The target is the pEK499-p136 HEPN domain-containing protein from bacteria.

Target sequence: MNYDHEKLLADFADRTLHNLQLMREIQKTQPEAKAFEVTQLINSLLGLLVFPKERYLDGIPEKTWEQLKAEGWLIPNVRSGCEPPPNLKEFLRLMRNAIAHFNIEFLPDQNNEIAGIRVWNKNRGVKNWEAELNLEQLEDIALRFVNILKETK

Starting antibody Fv, with heavy (HC) and light (LC) chains each numbered sequentially: VH: EVQLVESGGGVVQPGRSLRLSCAASGFTFSGYAMHWVRQAPGKGLEWVAVIRRPEDLDYYADSVKGRFTISRDNSKSTLYLQMNNLRAEDTAVYYCARDNVDYLNISINQKYGILYWGQGTLVTVSS VL: QSVLTQPPSVSAAPGQKVTISCSGSSSFIRNYYVSWYQQLPGTAPKLLIYDNNKRPSGIPDRFSGSKSGTSATLGITGLQTGDEADYYCGTTYRYPRITVFGGGTKLTVL

Co-folded model of the target and the binder:
Amino acid sequence: MNYDHEKLLADFADRTLHNLQLMREIQKTQPEAKAFEVTQLINSLLGLLVFPKERYLDGIPEKTWEQLKAEGWLIPNVRSGCEPPPNLKEFLRLMRNAIAHFNIEFLPDQNNEIAGIRVWNKNRGVKNWEAELNLEQLEDIALRFVNILKETK
Amino acid sequence: EVQLVESGGGVVQPGRSLRLSCAASGFTFSGYAMHWVRQAPGKGLEWVAVIRRPEDLDYYADSVKGRFTISRDNSKSTLYLQMNNLRAEDTAVYYCARDNVDYLNISINQKYGILYWGQGTLVTVSS
Amino acid sequence: QSVLTQPPSVSAAPGQKVTISCSGSSSFIRNYYVSWYQQLPGTAPKLLIYDNNKRPSGIPDRFSGSKSGTSATLGITGLQTGDEADYYCGTTYRYPRITVFGGGTKLTVL
């Protein structure tokens, strides 16, 4: 079979979404089962951001922060004192760089359960960008990025 | 002053369809998840569906999955419930409700629970 | 049936304290957020407690909530005749915000 990275990547993204939905159903119908939906969500997002070759990020729409908010994206507020990324492509690049450099930390909720992540970027040892994402923001980004990957040619 | 006003309830025969609407005011509609919750006469509350945005982030109770569709039109600040293939057990007061989450001020410690409720609209499914 | 169990009724005199329990599997209580709802006769439900123990604006501090293990509790002190209502617990899955309700408890104030 000829390698077709765009078809493989779309299939990977589609199966990732399917597995997230399956885990959610198992957790709902079989609460005693060891199905760890939150862990799977985080792993899925990390895979979706890192696995694609960088050239497939070039297919990302050049949407501004304001356009993303108007379209209902649950993008994070950038930490006070940091510049927000100018558009979606730069945001995804910063997220990918944070993951690749292990600039990621899990954040607990008031019940000591994982409730989100903190990600940051450093330039010459100084944080120049930092964001926090809760579980719903992580799910939103994952689902939207799956759609982008499925539509990229 | 948040207000949620349901409409579209009535008496229908089994197997027929009905569409409920909920007019929302007093808040930025697109910034919140919305629910439908029903209550059969003399019975307790039953959660029916949630929509968190107009995209693929809607979920259903097993009792209505495949028959009911929740939707929203943010430009009209309106929530909908399309109910197909109605059954006698779908007879209930249907409440439109706003989730406690605030997507306009997202943080790690998101709020849970169903904060604001409409007064409900009655759906009666009988022969 | 509901996976969350509440006593079908409780009663107490004005000025007294009452508690209403809500129990279920650890997956539905320990890992999720508990909310409490008051439904006065002929009206829509009203959120009393969210995130296990927090009150929305306008809810007096005589209403309290707690959670431990597989159980959650609504406490009401200084009972008033206007507190006579049905009370529901609910658990919310952290995402995608699926909510499960208990069967309800009728509070009678005698």
């Amino acid at each position: 079979m000829n390698y077709d990275h765009e078809k493989l990547l779309a299939d990977f993204a589609d199966r990732t979404l399917h597995n997230l939905q399956l885990m959610r159903e198992i957790q709902k119908t079989q609460p005693e089962a060891k199905a760890f939906e939150v862990t799977q969500l985080i792993n899925s997002l990390l895979g979706l951001l890192v696995f694609p070759k960088e050239r497939y990020l070039d297919g990302i729409p050049e949407k501004t922060w304001e356009q993303l908010k108007a379209e209902g994206w649950l993008i994070p507020n950038v930490r006070s004192g940091c510049e927000p990324p100018p558009n979606l492509k730069e945001f995804l690049r910063l997220m990918r760089n944070a993951i690749a450099h292990f600039n990621i930390e899990f954040l607990p909720d008031q019940n000591n359960e994982i409730a989100g992540i903190r990600v940051w970027n450093k330039n010459r040892g100084v944080k120049n960008w930092e964001a926090e994402l809760n579980l719903e923001q992580l799910e939103d980004i994952a689902l939207r990025f799956v759609n982008i990957l499925k539509e990229t040619k | 002053e948040v207000q949620l006003v349901e409409s579209g309830g009535g008496v229908v025969q089994p197997g027929r369809s009905l569409r409920l609407s909920c007019a929302a005011s007093g808040f930025t509609f697109s910034g919140y998840a919305m629910h439908w919750v029903r209550q059969a006469p003399g019975k307790g509350l039953e959660w029916v569906a949630v929509i968190r945005r107009p995209e693929d982030l809607d979920y259903y109770a097993d009792s209505v999955k495949g028959r009911f569709t929740i939707s929203r039109d943010n430009s009209k600040s309106t929530l909908y419930l399309q109910m197909n293939n109605l059954r006698a057990e779908d007879t209930a007061v249907y409440y439109c409700a706003r989730d406690n989450v605030d997507y306009l001020n997202i943080s790690i410690n998101q709020k849970y629970g169903i904060l604001y409720w409409g007064q409900g609209t009655l759906v009666t499914v009988s022969s | 049936q509901s996976v969350l169990t509440q006593p079908p009724s409780v009663s107490a005199a004005p000025g007294q304290k009452v508690t209403i329990s809500c129990s279920g599997s650890s997956s539905f209580i320990r890992n999720y957020y508990v909310s409490w709802y008051q439904q006065l006769p002929g009206t829509a439900p009203k959120l009393l407690i969210y995130d296990n123990n927090k009150r929305p604006s306008g809810i007096p501090d005589r209403f309290s909530g707690s959670k431990s293990g597989t159980s959650a509790t609504l406490g009401i002190t200084g009972l008033q005749t206007g507190d006579e209502a049905d009370y529901y617990c609910g658990t919310t899955y952290r995402y995608p915000r699926i909510t499960v309700f208990g069967g309800g408890t009728k509070l009678t104030v005698l």

All structures and binding outcomes here are computer predictions rather than measurements.

What happens with LC p.Phe28Leu + p.Tyr93Val? Phe28 in CDR-L1 rests on target Pro31, while Tyr93 in CDR-L3 meets target Gln27 and hydrogen-bonds to Glu37.

Result: The mutant ranks far worse than the start, with no reliable binding arrangement. Losing either ring, or the tyrosine hydroxyl, could be responsible.

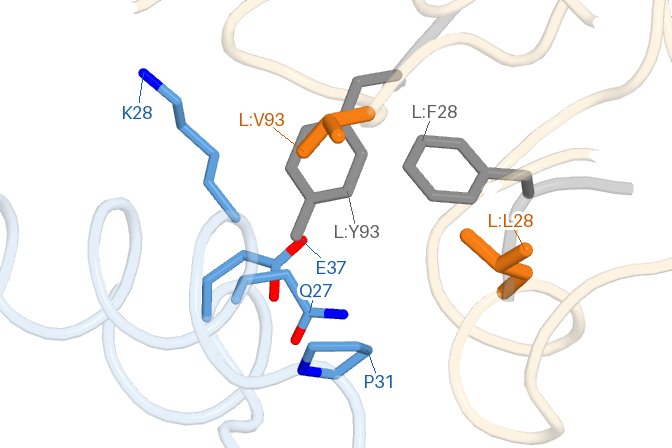
LC p.Phe28Leu + p.Tyr93Val near target Gln27, Pro31 and Glu37, with old side chains gray, new ones orange and target residues blue. Dashes in these pictures mark polar contacts in a single prediction; a bond that most other predictions lack is treated as absent in the text.

How does LC p.Asn31Arg + p.Tyr32Asn fare? These CDR-L1 residues only graze the target, Asn31 at Glu113 and Tyr32 at Gln27 and Asn111.

Result: It ranks better and becomes the current lead. Arg31 lies against target Phe36 and Glu113, Asn32's backbone hydrogen-bonds to target Asn111, and neighboring LC Arg30 gains a salt bridge to Glu113. Positive charge probably suits this acidic spot.

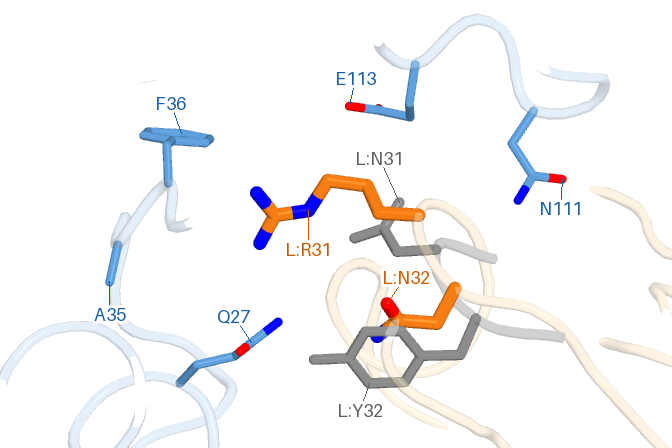
LC p.Asn31Arg + p.Tyr32Asn beside target Phe36, Asn111 and Glu113.

What about HC p.Tyr59Leu + LC p.Arg31Leu? Tyr59 in CDR-H2 hydrogen-bonds to target Arg24 and Glu139, and Arg31 contacts target Phe36 and Glu113.

Result: This pair ranks far worse than the current lead and yields no dependable complex. Leucine offers neither a hydroxyl nor a charge, which may matter at both sites.

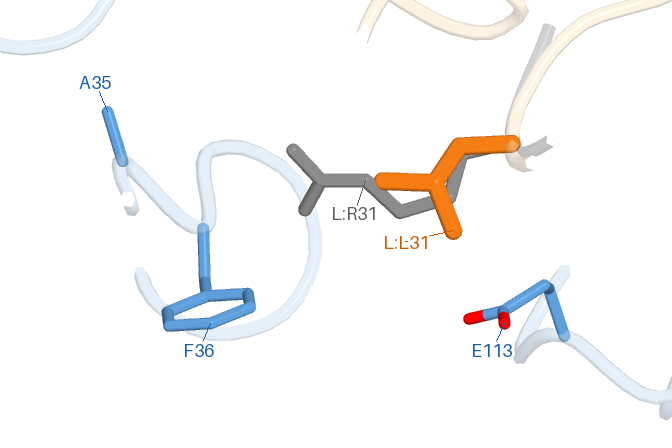
LC p.Arg31Leu with target Phe36 and Glu113.

Where does HC p.Tyr103Phe + LC p.Tyr95Lys land? Tyr103 in CDR-H3 touches target Leu74 and hydrogen-bonds to Glu136. Tyr95 in CDR-L3 nestles among target Arg24, Glu37, Val38, Leu41, Leu135 and Glu139.

Result: It ranks far worse, and its placement is uncertain. Lysine plausibly fills this partly hydrophobic pocket poorly, though the lost Tyr103 hydroxyl may contribute.

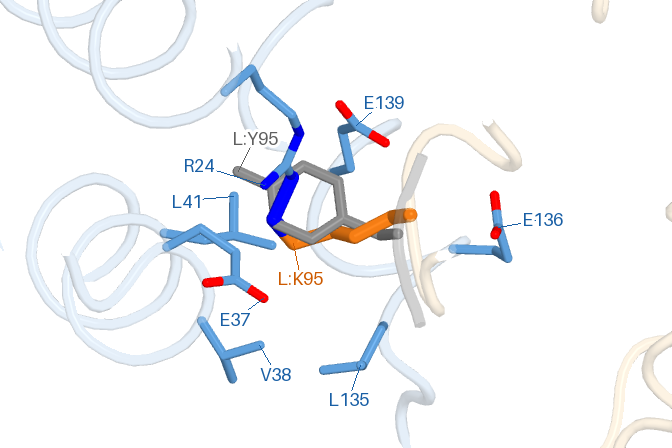
LC p.Tyr95Lys among target Arg24, Glu37, Leu41 and Leu135.

What follows from HC p.Gly113Tyr + LC p.Pro96Leu? Gly113 in CDR-H3 has no steady target contact, and Pro96 in CDR-L3 leans on target Arg24.

Result: Ranking better, this mutant becomes the current lead. Leu96 reaches target Glu37 as well as Arg24, while Tyr113 forms no steady contact. HC Tyr59 and Tyr103 lose hydrogen bonds to target Glu139 and Glu136, respectively. Fuller packing or altered loop shape may explain the gain.

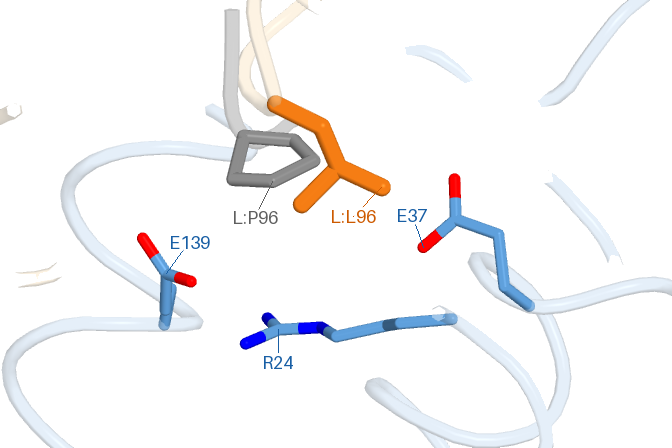
LC p.Pro96Leu beside target Arg24 and Glu37.

How does CDR-H3 respond to HC p.Tyr103Phe + p.Ile106Ser? Tyr103 touches target Leu74 and Glu136. Ile106 lies over target Asn134 and Glu136, with a backbone hydrogen bond to Asn134.

Result: The mutant ranks far worse. Phe103 keeps only Glu136, and Ser106 hydrogen-bonds to Asn134 but gives up the packing, suggesting that a polar bond cannot replace surface coverage here.

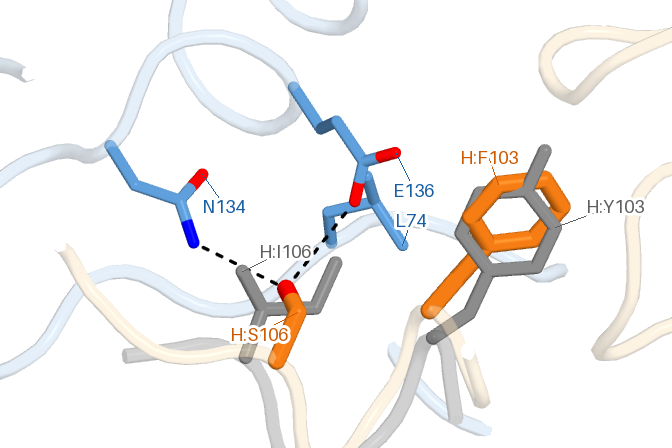
HC p.Tyr103Phe + p.Ile106Ser with target Leu74, Asn134 and Glu136.

And HC p.Leu57Met + p.Tyr103His? Leu57 in CDR-H2 meets target Leu143, and Tyr103 sits against target Leu74 and Glu136.

Result: No trustworthy complex emerges, and the pair ranks far worse. Flexible methionine or the smaller histidine ring may fit these leucines less well.

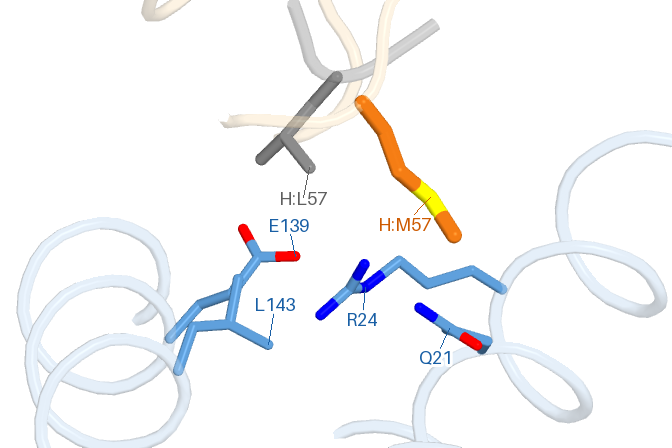
HC p.Leu57Met near target Glu139 and Leu143.

What comes of HC p.Tyr112Leu + LC p.Tyr95Asn? Tyr112 in CDR-H3 hydrogen-bonds to target Glu136. Tyr95 fills its pocket, now hydrogen-bonding to target Arg24 and Glu37.

Result: It ranks far worse. Leu112 has no steady contact, and Asn95 retains only a bond to Glu37. Asparagine is probably too small to reach the pocket's leucines.

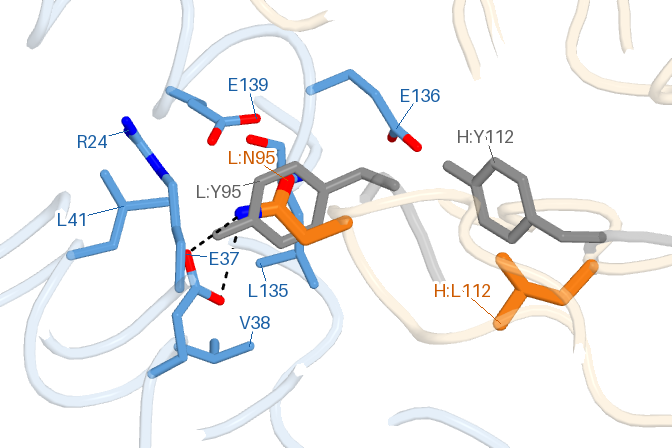
HC p.Tyr112Leu + LC p.Tyr95Asn with target Arg24, Glu37, Leu135 and Glu136.

How about HC p.Lys111Gln + LC p.Arg31Ser? Lys111 in CDR-H3 hydrogen-bonds to target Gln110, and Arg31 forms a salt bridge with target Glu113 in the current lead.

Result: This mutant ranks far worse, without a credible docked structure. Both mutations remove positive charge facing an acidic target loop, a possible cause.

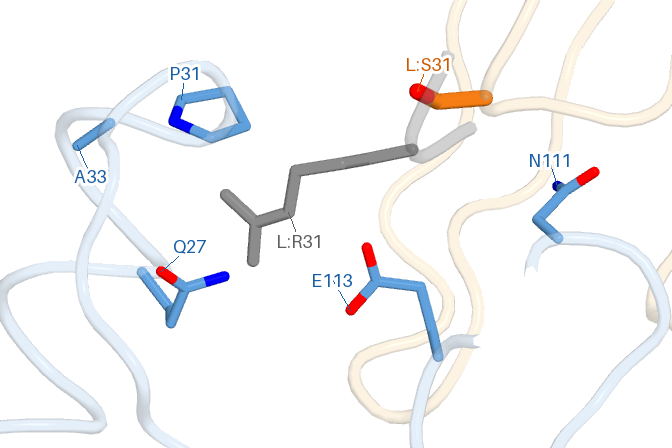
LC p.Arg31Ser near target Asn111 and Glu113.

What is the effect of LC p.Phe28Tyr + p.Ile98Glu? Phe28 covers target Pro31, and Ile98 in CDR-L3 runs alongside target Lys28.

Result: The pair ranks worse. Glu98 adds a salt bridge to Lys28, but Tyr28 has no steady contact. The exposed charge pair may not repay the lost ring packing.

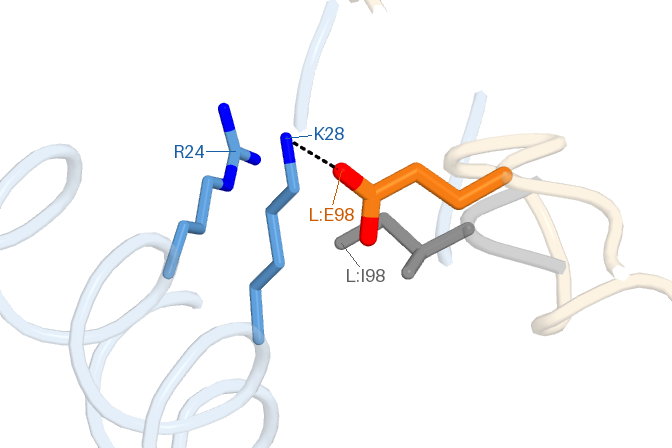
LC p.Ile98Glu beside target Arg24 and Lys28.

How does HC p.Ile106Val + LC p.Tyr95Leu compare? Ile106 spans target Asn134 and Glu136, while Tyr95 combines pocket packing with bonds to target Arg24 and Glu37.

Result: It ranks far worse than the current lead. Val106 touches only Asn134, and Leu95 only target Leu135 and Glu139, with the hydrogen bonds gone at both sites. Hydrophobic character alone seems insufficient.

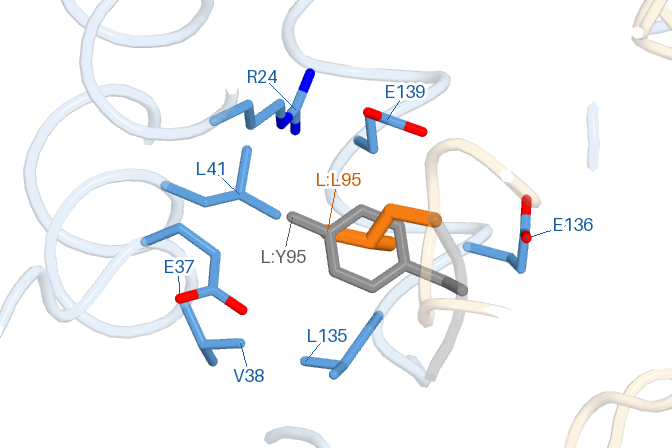
LC p.Tyr95Leu among target Arg24, Glu37, Leu135 and Glu139.

What do HC p.Ile106Phe + p.Asn109Tyr bring to CDR-H3? Ile106 rests on target Asn134 and Glu136, and Asn109 on target Asp109.

Result: The ranking is about the same, so the current lead stays. Phe106 extends to target Leu74 and Gln137 but loses its backbone bond, while Tyr109 shifts to target Ala115. There appears to be room for bulk, with no net reward.

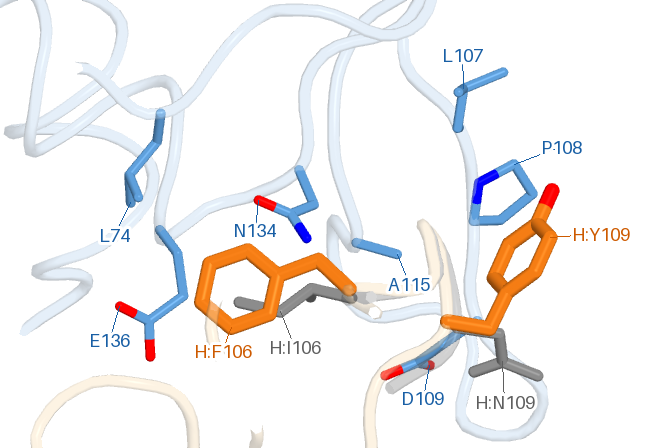
HC p.Ile106Phe + p.Asn109Tyr with target Leu74, Ala115, Asn134 and Glu136.

What happens with HC p.Ile108Tyr + LC p.Ile98Pro? Ile108 in CDR-H3 tucks against target Leu107, Ala115, Glu132, Leu133 and Asn134, and Ile98 touches target Lys28.

Result: The mutant ranks far worse and cannot be placed reliably. Tyrosine may be too large for this strand surface, or proline may distort CDR-L3.

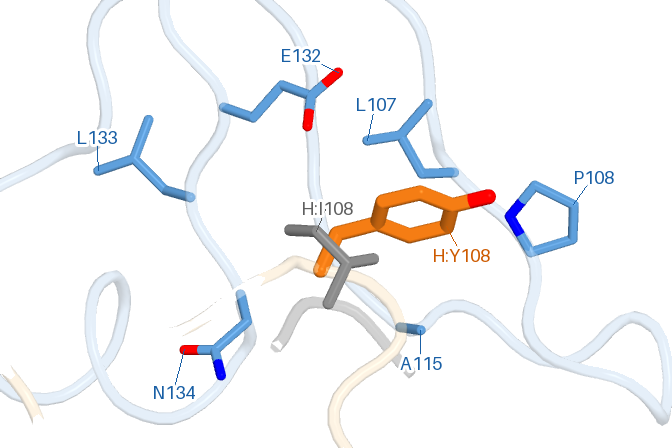
HC p.Ile108Tyr near target Leu107, Ala115 and Leu133.

And HC p.Ile108Thr + LC p.Tyr95Glu? Ile108 covers the strand patch around target Leu107, while Tyr95 sits between target Glu37, Leu41, Leu135 and Glu139.

Result: This too ranks far worse, with no convincing complex. Threonine offers less hydrophobic surface, and Glu95 would likely be repelled by the target's glutamates.

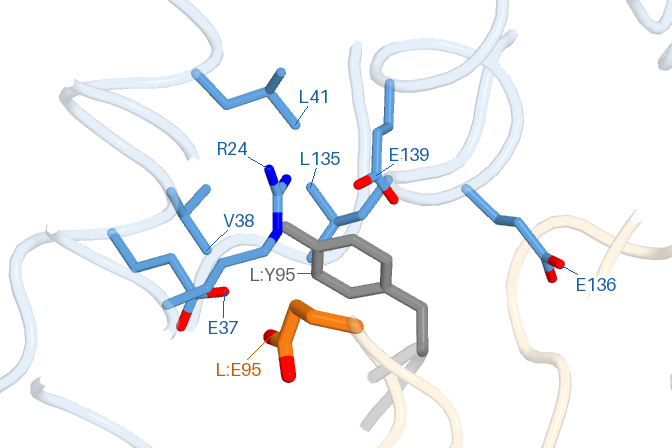
LC p.Tyr95Glu among target Glu37, Leu135 and Glu139.

Where does HC p.Glu55Tyr + p.Asn109Ser land? Glu55 in CDR-H2 makes a salt bridge with target Arg144, and Asn109 contacts target Asp109.

Result: It ranks roughly level, leaving the current lead in place. Tyr55 hydrogen-bonds to target Asp140 and Arg144 and lies against Leu143, perhaps compensating for the salt bridge. Ser109 only brushes the target.

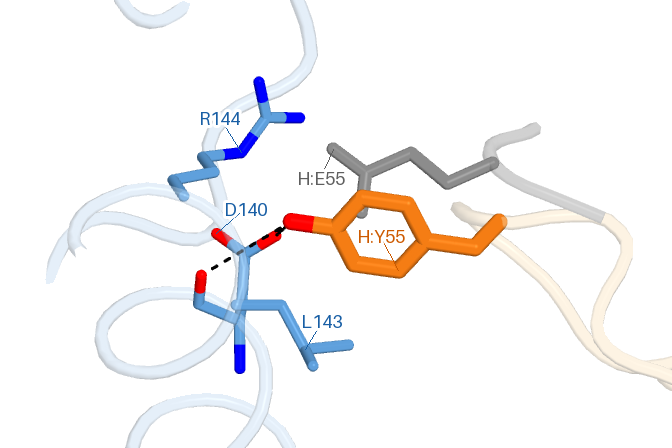
HC p.Glu55Tyr with target Asp140, Leu143 and Arg144.

How does HC p.Glu55Leu + p.Ile106Ala fare? Glu55 pairs with target Arg144, and Ile106 covers target Asn134 and Glu136.

Result: The pair ranks far worse. Leu55 touches target Leu143 and Arg144 without polar bonds, and Ala106 keeps only its backbone bond to Asn134. Either loss could matter.

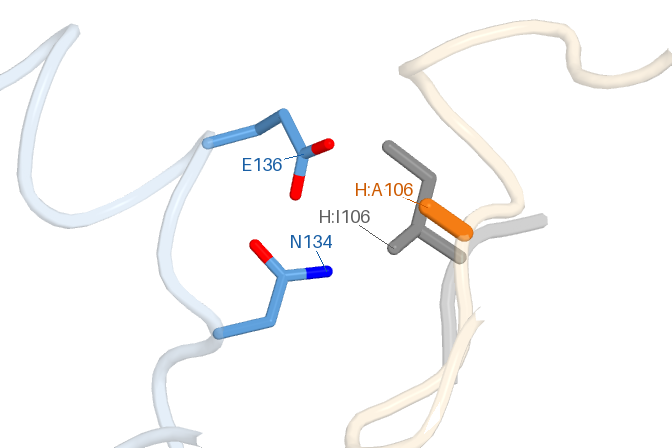
HC p.Ile106Ala beside target Asn134 and Glu136.

What about LC p.Arg31Asn + p.Asn32Tyr, which restores the starting CDR-L1? Arg31 pairs with target Glu113, and Asn32 skims target Asn111.

Result: The reversal ranks far worse. Both restored residues make only glancing contact, the Arg31 salt bridge disappears, and LC Arg30 loses its bonds to target Asn111. This supports the earlier pair's value without separating its members.

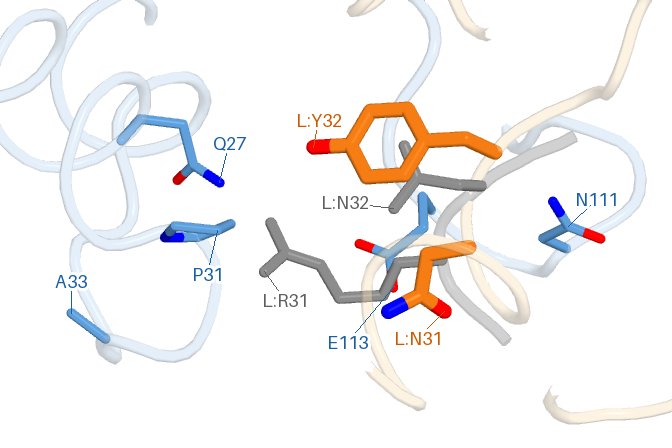
LC p.Arg31Asn + p.Asn32Tyr near target Gln27, Asn111 and Glu113.

The best design overall carries HC p.Gly113Tyr + LC p.Asn31Arg + p.Tyr32Asn + p.Pro96Leu. It ranks far better than the start, and its predicted interface is moderately confident.

Final sequence: VH: EVQLVESGGGVVQPGRSLRLSCAASGFTFSGYAMHWVRQAPGKGLEWVAVIRRPEDLDYYADSVKGRFTISRDNSKSTLYLQMNNLRAEDTAVYYCARDNVDYLNISINQKYYILYWGQGTLVTVSS VL: QSVLTQPPSVSAAPGQKVTISCSGSSSFIRRNYVSWYQQLPGTAPKLLIYDNNKRPSGIPDRFSGSKSGTSATLGITGLQTGDEADYYCGTTYRYLRITVFGGGTKLTVL

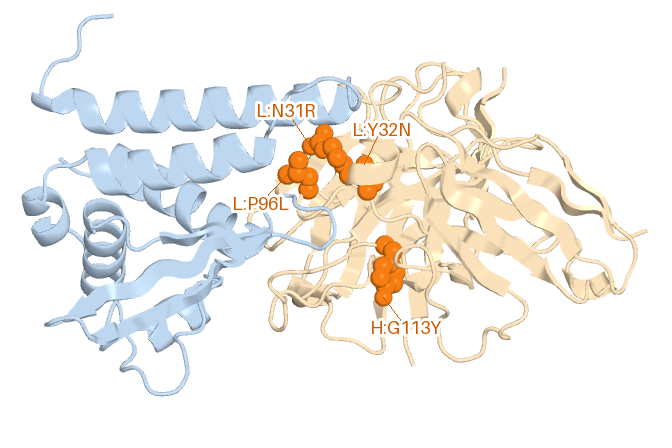
The final complex, with the target pale blue, the binder pale orange and changed side chains as orange spheres.

Because every mutation came with a partner, the preferences of individual positions remain inferences. The predictions favor tyrosine at LC 95, whose ring and hydroxyl suit the mixed pocket of target Arg24, Glu37, Leu41 and Leu135, with leucine beside it at LC 96. They favor isoleucine at HC 108 against target Leu107 and Ala115, isoleucine or phenylalanine at HC 106 over target Asn134 and Glu136, and tyrosine at HC 103 near target Leu74. In CDR-L1, they favor phenylalanine at LC 28 on target Pro31, and arginine at LC 31 facing target Glu113, together with asparagine at LC 32.

HC 109 appears tolerant, and HC 55 seems to accept glutamate or tyrosine, both able to bond with target Arg144. For predicted binding, avoid replacing LC Tyr95 or HC Ile108, shrinking HC 106, removing the charge at LC 31, or giving up close packing for an isolated polar bond.